Researcher: The target is a thioesterase domain-containing protein from Pseudomonadota. Its site sets a strand edge, whose backbone needs hydrogen-bond partners, beside a helix that mixes aromatic and charged side chains. How can one minibinder satisfy both?

The target sequence: MTQPEQTPGADLHYRALERLYTAAPVNHLFESALAIEERGRSRITFQVTEQTYHAAGAAHGTIYFKMLDDAAFYAANTLVTDRFLLTTSFNLHFTKPVRMGEVVAEGRWVSGKRRVFVAEARLVDAEGEEIGRGTGTFMRSHIPLAGLPGYSPEG

The starting binder: MTYIVQLSPNVTVIVDLTPTPDDDDGDDDDDDLRYTVEATFTILSDDDDDLAAHHGEAQMVAFFYVDQEISYFEQELRRRRR

The two are predicted to dock like this:
């Protein structure tokens, strides 16, 4: 039997993950946006401004760590439609200072389909230069995605 | 530097930060500030429910220490340019 490879539920899942990201409390401090266009990949965009630094009360660590971890995390969670994943470890490198402008984290699932997942991300500035990257491990949790703020259709 | 934070009896966050000075001998024409900081955080738990309950807190702990290290390192780089 030939089924459409583009399962309708997959797109709904990606949109729900995007809403989950926006609803997460820590993301209320930042105006960053998650986009998921295909399985195993994610993209998080953030505009770095003077006000962004002051509004968040955070410095460069928020941009490096948060964007890389989130991008890898959500890339991996595209494969899991019923449970929230949990980051269990993450290793990252910061290679250049963050400058004002658009910064993009590109996440990619690497391996794992059931309980443990490996995913990576890189952070690219407006000039296309990589300013950081990381690799993390994520575990399937007992937390249902259904009912988490933002993920449910009710929002 | 290594920070160990016990969030509960069953959840430990380990944040390991290793700043690595750029191997730049100063002979290169490189105006960009360059540095490498390797950061690893690990959340140890053998209780899935307790891990889930503290996961957000664990991430915020790691975020805090990574931010401190980057801020310190960038401040030192600016001091060296004086």
């Amino acid at each position: 039997m030939t089924q459409p490879e583009q399962t309708p539920g997959a797109d709904l899942h990606y949109r729900a993950l995007e809403r989950l990201y926006t609803a997460a409390p820590v993301n209320h401090l930042f105006e960053s946006a998650l986009a998921i266009e295909e399985r195993g990949r994610s993209r998080i965009t953030f505009q770095v401004t003077e006000q962004t630094y002051h509004a968040a009360g955070a410095a460069h660590g928020t941009i490096y760590f948060k964007m890389l971890d989130d991008a890898a995390f959500y890339a991996a969670n595209t494969l899991v439609t019923d449970r929230f994943l949990l980051t269990t470890s993450f290793n990252l490198h910061f290679t250049k200072p963050v400058r004002m402008g658009e910064v993009v984290a590109e996440g990619r699932w690497v391996s794992g389909k059931r309980r443990v997942f490996v995913a990576e991300a890189r952070l690219v500035d407006a000039e296309g230069e990589e300013i950081g990257r990381g690799t993390g491990t994520f575990m399937r949790s007992h937390i249902p995605l259904a009912g988490l703020p933002g993920y449910s259709p009710e929002g | 530097m290594t920070y160990i934070v016990q969030l509960s009896p069953n959840v430990t966050v380990i944040v390991d930060l290793t700043p690595t000075p750029d191997d730049d001998d100063g002979d290169d024409d490189d105006d960009d500030l360059r540095y490498t900081v390797e950061a690893t955080f690990t959340i140890l738990s053998d209780d899935d429910d307790d891990l889930a309950a503290h996961h957000g807190e664990a991430q915020m702990v790691a975020f805090f220490y990574v931010d401190q290290e980057i801020s310190y390192f960038e401040q030192e780089l600016r001091r060296r340019r004086r």

Modeller: The binder pairs its third strand with target residues Thr88 to Phe94, and lays its helix across the target's Phe65 and Asp69. Every structure and shift in binding here is computed, with no measurement to confirm it.

Researcher: Binder Ala53, in the helix, has no lasting contact with the target. What does A53E do?

Modeller: It is predicted to be neutral, so the starting design remains the current lead. Glutamate finds no partner either, which probably explains the indifference.

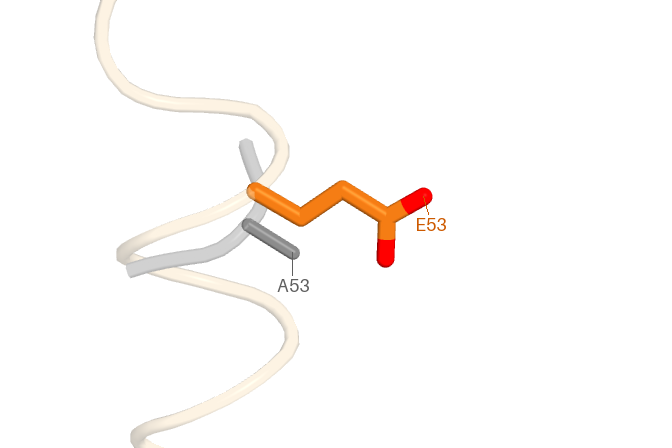
A53E, with the old side chain gray and the new one orange; target residues, otherwise blue, are too distant to draw. Here and below, any dashes link polar atoms that lie close in one sampled model; the text goes by what most predictions agree on, which may be fewer bonds.

Researcher: And H55Q with A62S? In the binder's helix, His55 rests against target Leu86 and Thr87, hydrogen-bonding to the latter's backbone, while Ala62 meets target Phe65.

Modeller: Predicted affinity falls, and the variant cannot be placed reliably. Losing the histidine ring or putting a hydroxyl against Phe65 could be responsible, but the pair doesn't separate them.

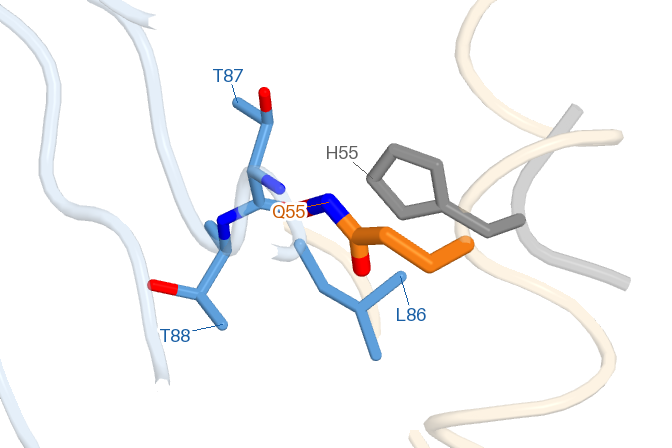
H55Q beside target Leu86, Thr87 and Thr88.

Researcher: Binder Phe41, on the pairing strand, touches target Phe65, Thr87 and Phe90, and shares a backbone hydrogen bond with Phe90. What about F41Q?

Modeller: This variant is less likely to bind, by the model. Its pose is uncertain, but a polar amide presumably suits those aromatic neighbours poorly.

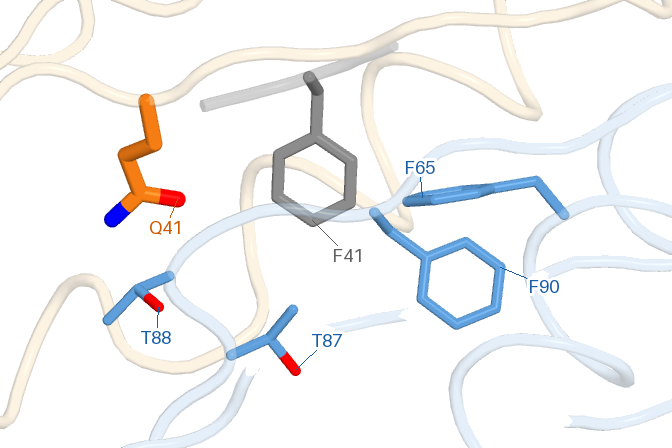
F41Q laid onto the earlier pose, with target Phe65, Thr87, Thr88 and Phe90.

Researcher: Leu33, in a binder loop, leans on target Pro97. How does L33Y fare?

Modeller: It scores level with the current lead and is not kept. Tyrosine only grazes target Thr95 and Pro97, so its ring seems to add little.

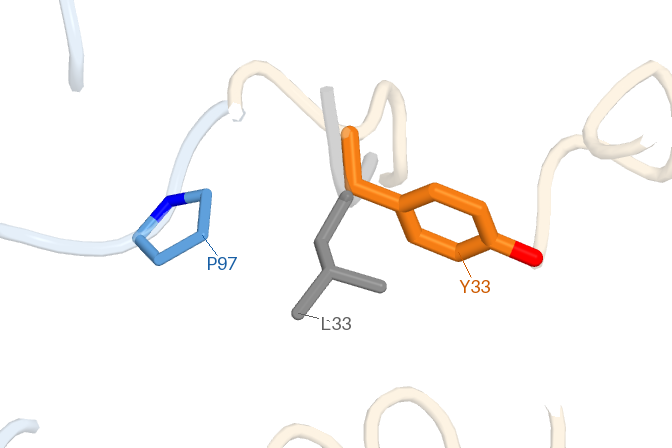
L33Y near target Pro97.

Researcher: On the binder's strand, Tyr35 hydrogen-bonds to target Tyr64 and lies against Phe94, Lys96 and Pro97. What happens with Y35H?

Modeller: Predicted affinity hardly moves, and tyrosine stays. No dependable pose shows whether histidine's smaller ring takes over those contacts.

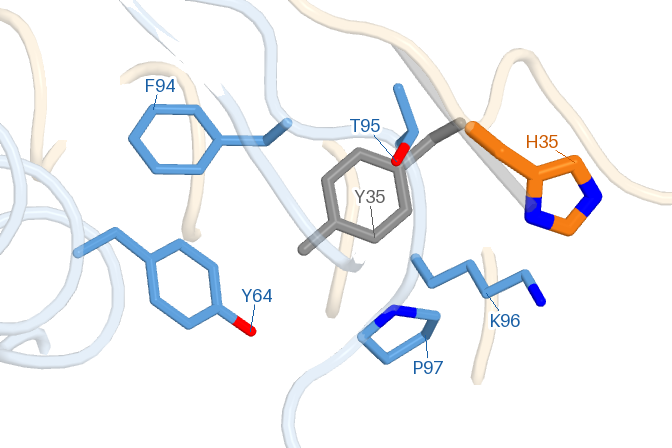
Y35H among target Tyr64, Phe94, Lys96 and Pro97.

Researcher: What about L33G, which removes the binder side chain resting on target Pro97?

Modeller: The modelled interaction is about as strong as before. The geometry is unresolved, but leucine's contact appears dispensable in this design.

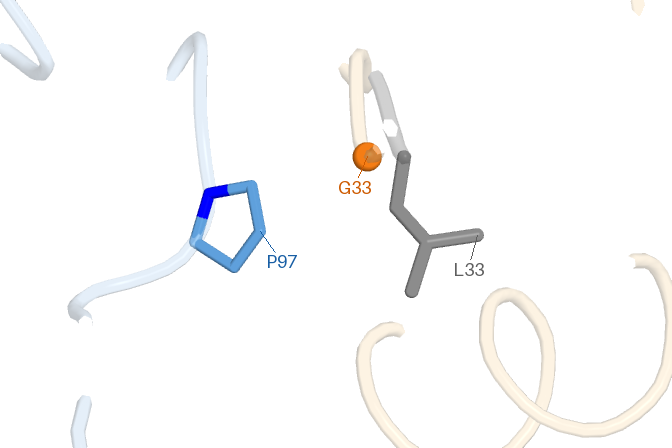
L33G beside target Pro97.

Researcher: And A62G, taking away the binder methyl group that meets target Phe65?

Modeller: That is predicted to be deleterious, with no clear pose. Glycine both removes a nonpolar contact and tends to destabilize helices, and either could account for it.

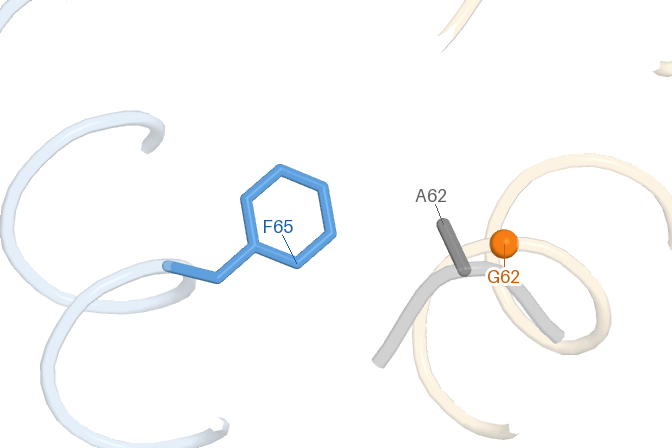
A62G next to target Phe65.

Researcher: Does L33F, swapping the leucine on target Pro97 for phenylalanine, make a difference?

Modeller: It scores about the same. Aromatic rings can stack on proline, but the placement is too uncertain to show that here.

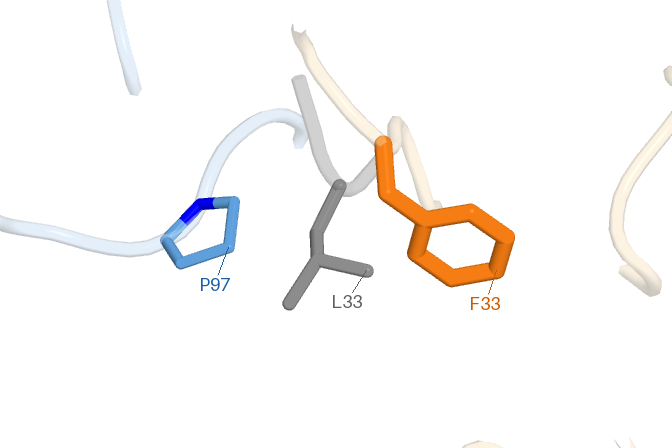
L33F with target Pro97.

Researcher: And L33W, a larger ring in place of that same leucine?

Modeller: Predicted affinity again holds steady, without a trustworthy pose. Extra bulk seems to buy nothing, and the starting design is still the current lead.

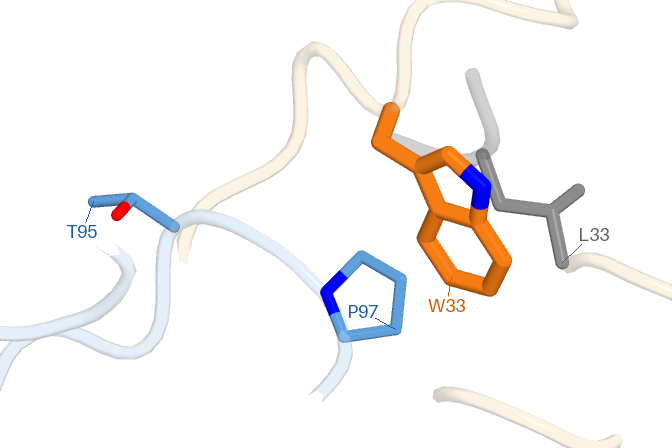
L33W near target Thr95 and Pro97.

Researcher: Binder Thr42, on the strand, touches target Ser89, and binder Phe63, in the helix, touches target Thr62 and Phe65. What do T42N and F63Y do together?

Modeller: The modelled interaction gets stronger, making this the current lead. Asn42 only brushes target Thr88 and Ser89. Tyr63 keeps the old ring's contacts, adds a backbone hydrogen bond to Thr62, reaches target Lys66 and Asp69, and hydrogen-bonds to Asp69. A ring tipped with a hydroxyl plausibly suits this partly aromatic, partly charged surface, though neither change is tested alone.

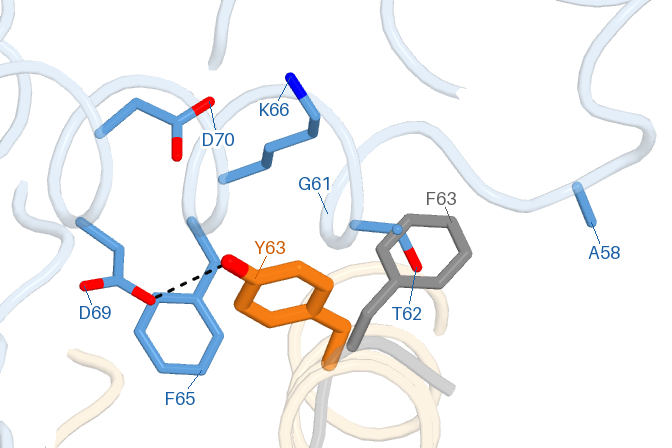
F63Y with target residues including Thr62, Phe65, Lys66 and Asp69.

Researcher: Asp30, in a binder loop, makes no persistent target contact. What about D30P?

Modeller: Predicted affinity rises, and the change joins the current lead. Proline doesn't engage the target either. Nearby, binder Tyr35 gains a backbone hydrogen bond with target Thr95, and binder Arg34 settles against target Lys96 despite their like charges. Binder Tyr63 loses its backbone bond to Thr62. Proline may act indirectly, restricting the loop so that strand pairing extends.

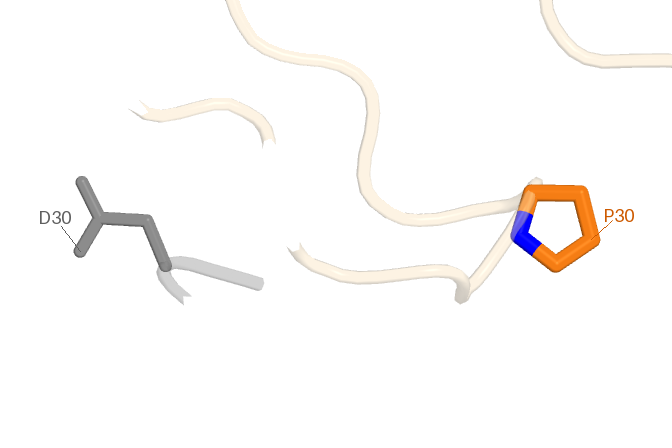
D30P, with the old binder laid onto the new pose and no target residue near enough to draw.

Researcher: In the binder's helix, Asp48 now just skims target His142, and Met60 has no stable contact. How do D48E and M60I fare?

Modeller: The variant scores far below the current lead. It has no reliable pose, so contacts cannot explain why. Isoleucine's branching is less favourable in a helix than methionine's straight chain, but either change could be responsible.

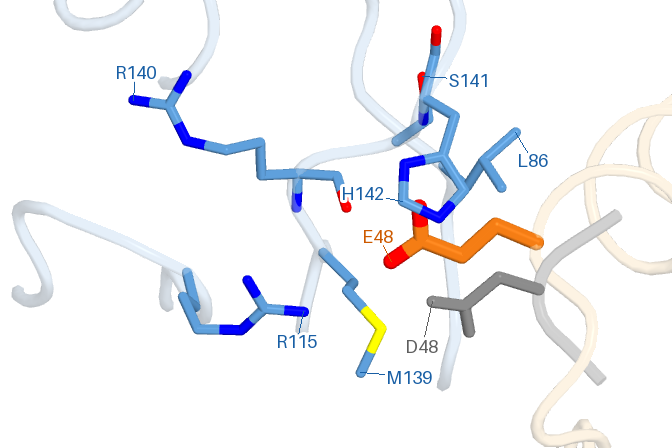
D48E with target residues including Leu86, Arg115 and His142.

Researcher: Binder Ala52, in the same helix, lightly touches target Leu86 and Ile143. And A52N?

Modeller: Predicted affinity falls sharply. Asparagine sits against Ile143, and binder Ala39 loses a backbone hydrogen bond to target Asn91. A larger, polar group beside nonpolar residues may shed water without compensation and nudge the binder out of position.

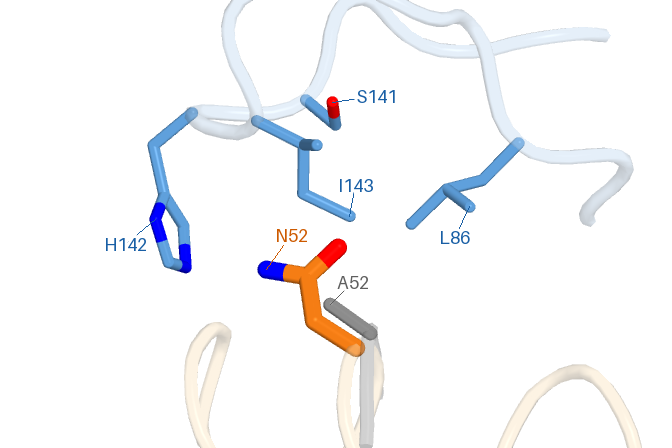
A52N among target Leu86, Ser141, His142 and Ile143.

Researcher: Binder Leu33 still rests on target Pro97. What does L33Q do?

Modeller: The modelled interaction gets weaker. Glutamine makes only glancing contact with target Lys96 and Pro97, while binder Asp32 gains a salt bridge to Lys96 but approaches the like-charged target Glu129. Since glycine is tolerated in the starting design, lost packing alone is an unlikely explanation. The loop containing Pro30 may be more selective, or the amide may suit it poorly.

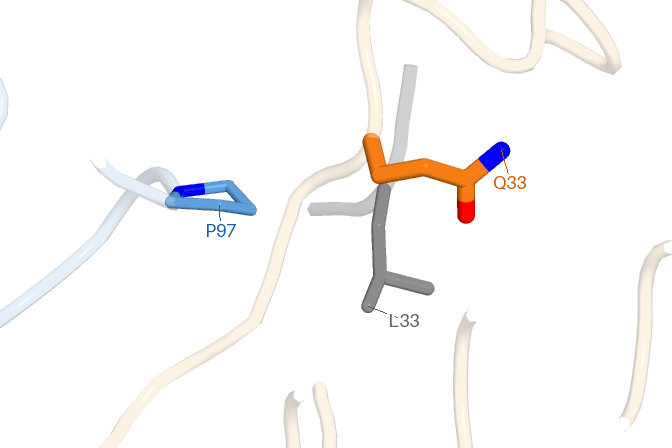
L33Q beside target Pro97.

Researcher: And F41I? In the current lead, binder Phe41 contacts target Thr87 and Phe90, and pairs with the Phe90 backbone.

Modeller: It is predicted to be beneficial and is carried forward. Isoleucine keeps that backbone pairing and nestles against target Phe65, although hydrogen bonds from binder Ala39 to target Asn91 and binder Asp67 to target Thr62 disappear. Unlike glutamine, isoleucine keeps the position hydrophobic, and its branched shape favours strands, which may outweigh those losses.

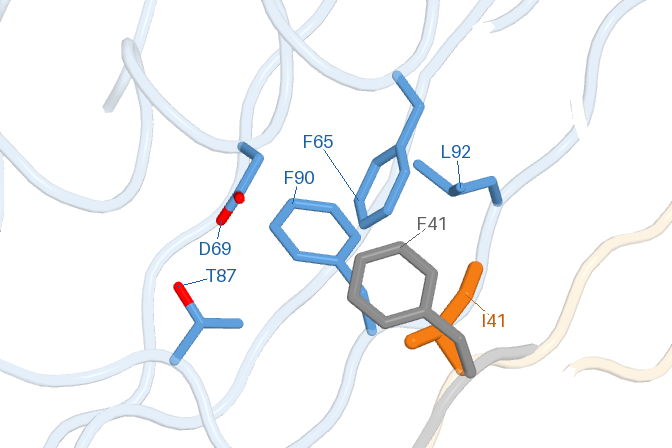
F41I among target Phe65, Asp69, Thr87, Phe90 and Leu92.

Researcher: What about Y35I with D48Y? Binder Tyr35 now lies along target Phe94 to Pro97, hydrogen-bonding to the backbones of Thr95 and Lys96, while binder Asp48 grazes target His142.

Modeller: By the model, this variant is much less likely to bind. Ile35 retains Phe94, Pro97 and the Thr95 backbone bond, but loses Lys96. Tyr48 spreads over target Met139 to His142, hydrogen-bonding to the Arg140 and Ser141 backbones. Binder Asp49 gains a bond to His142, and binder Asp67 loses one to target His60. The new contacts may come at the expense of the overall fit, but the blame cannot be assigned to one change.

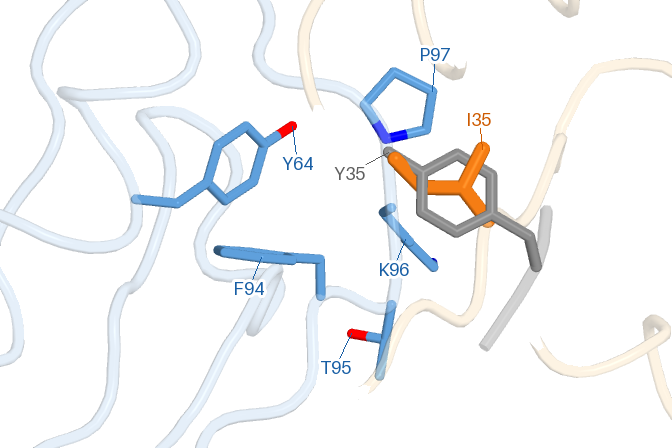
Y35I with target Tyr64 and Phe94 to Pro97.

Researcher: Which design comes out best overall?

Modeller: The one carrying D30P, F41I, T42N and F63Y. It scores far above the start in predicted binding, with a confidently modelled interface.

Its sequence: MTYIVQLSPNVTVIVDLTPTPDDDDGDDDPDDLRYTVEATINILSDDDDDLAAHHGEAQMVAYFYVDQEISYFEQELRRRRR

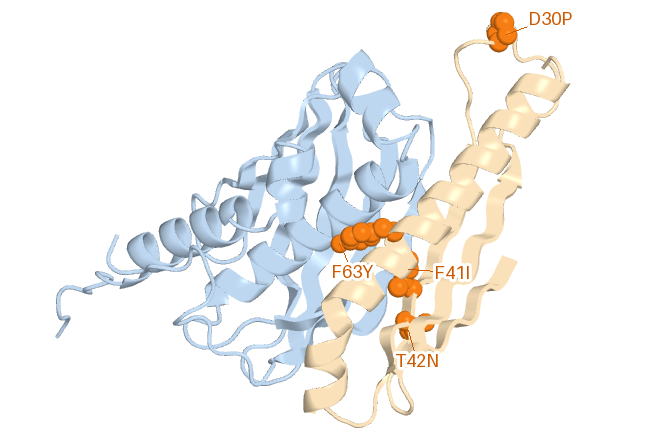
The final complex, with the target pale blue, the binder pale orange and side chains that differ from the start as orange spheres.

Researcher: So what does this target want from a binder?

Modeller: The predictions favour a strand, binder residues 35 to 43, paired with the target's backbone from Thr88 to Thr95. Position 41 wants a hydrophobic side chain near target Phe65, with isoleucine the best of those tried, and proline at 30 helps in the preceding loop.

In the binder's helix, they favour small, nonpolar alanines at 52 and 62, against target Ile143 and Phe65. Tyrosine at 63, reaching target Asp69, is favoured together with Asn42. Binder His55 and Asp67 also hydrogen-bond to the target's backbone, though their individual worth is untested.

They argue against glutamine at 41, asparagine at 52, glycine at 62 and, in the Pro30 loop, glutamine at 33, a position where aromatic rings add nothing to the starting design. Treat binder Asp48 cautiously: both variants replacing it lose much predicted affinity, although each carries a second change.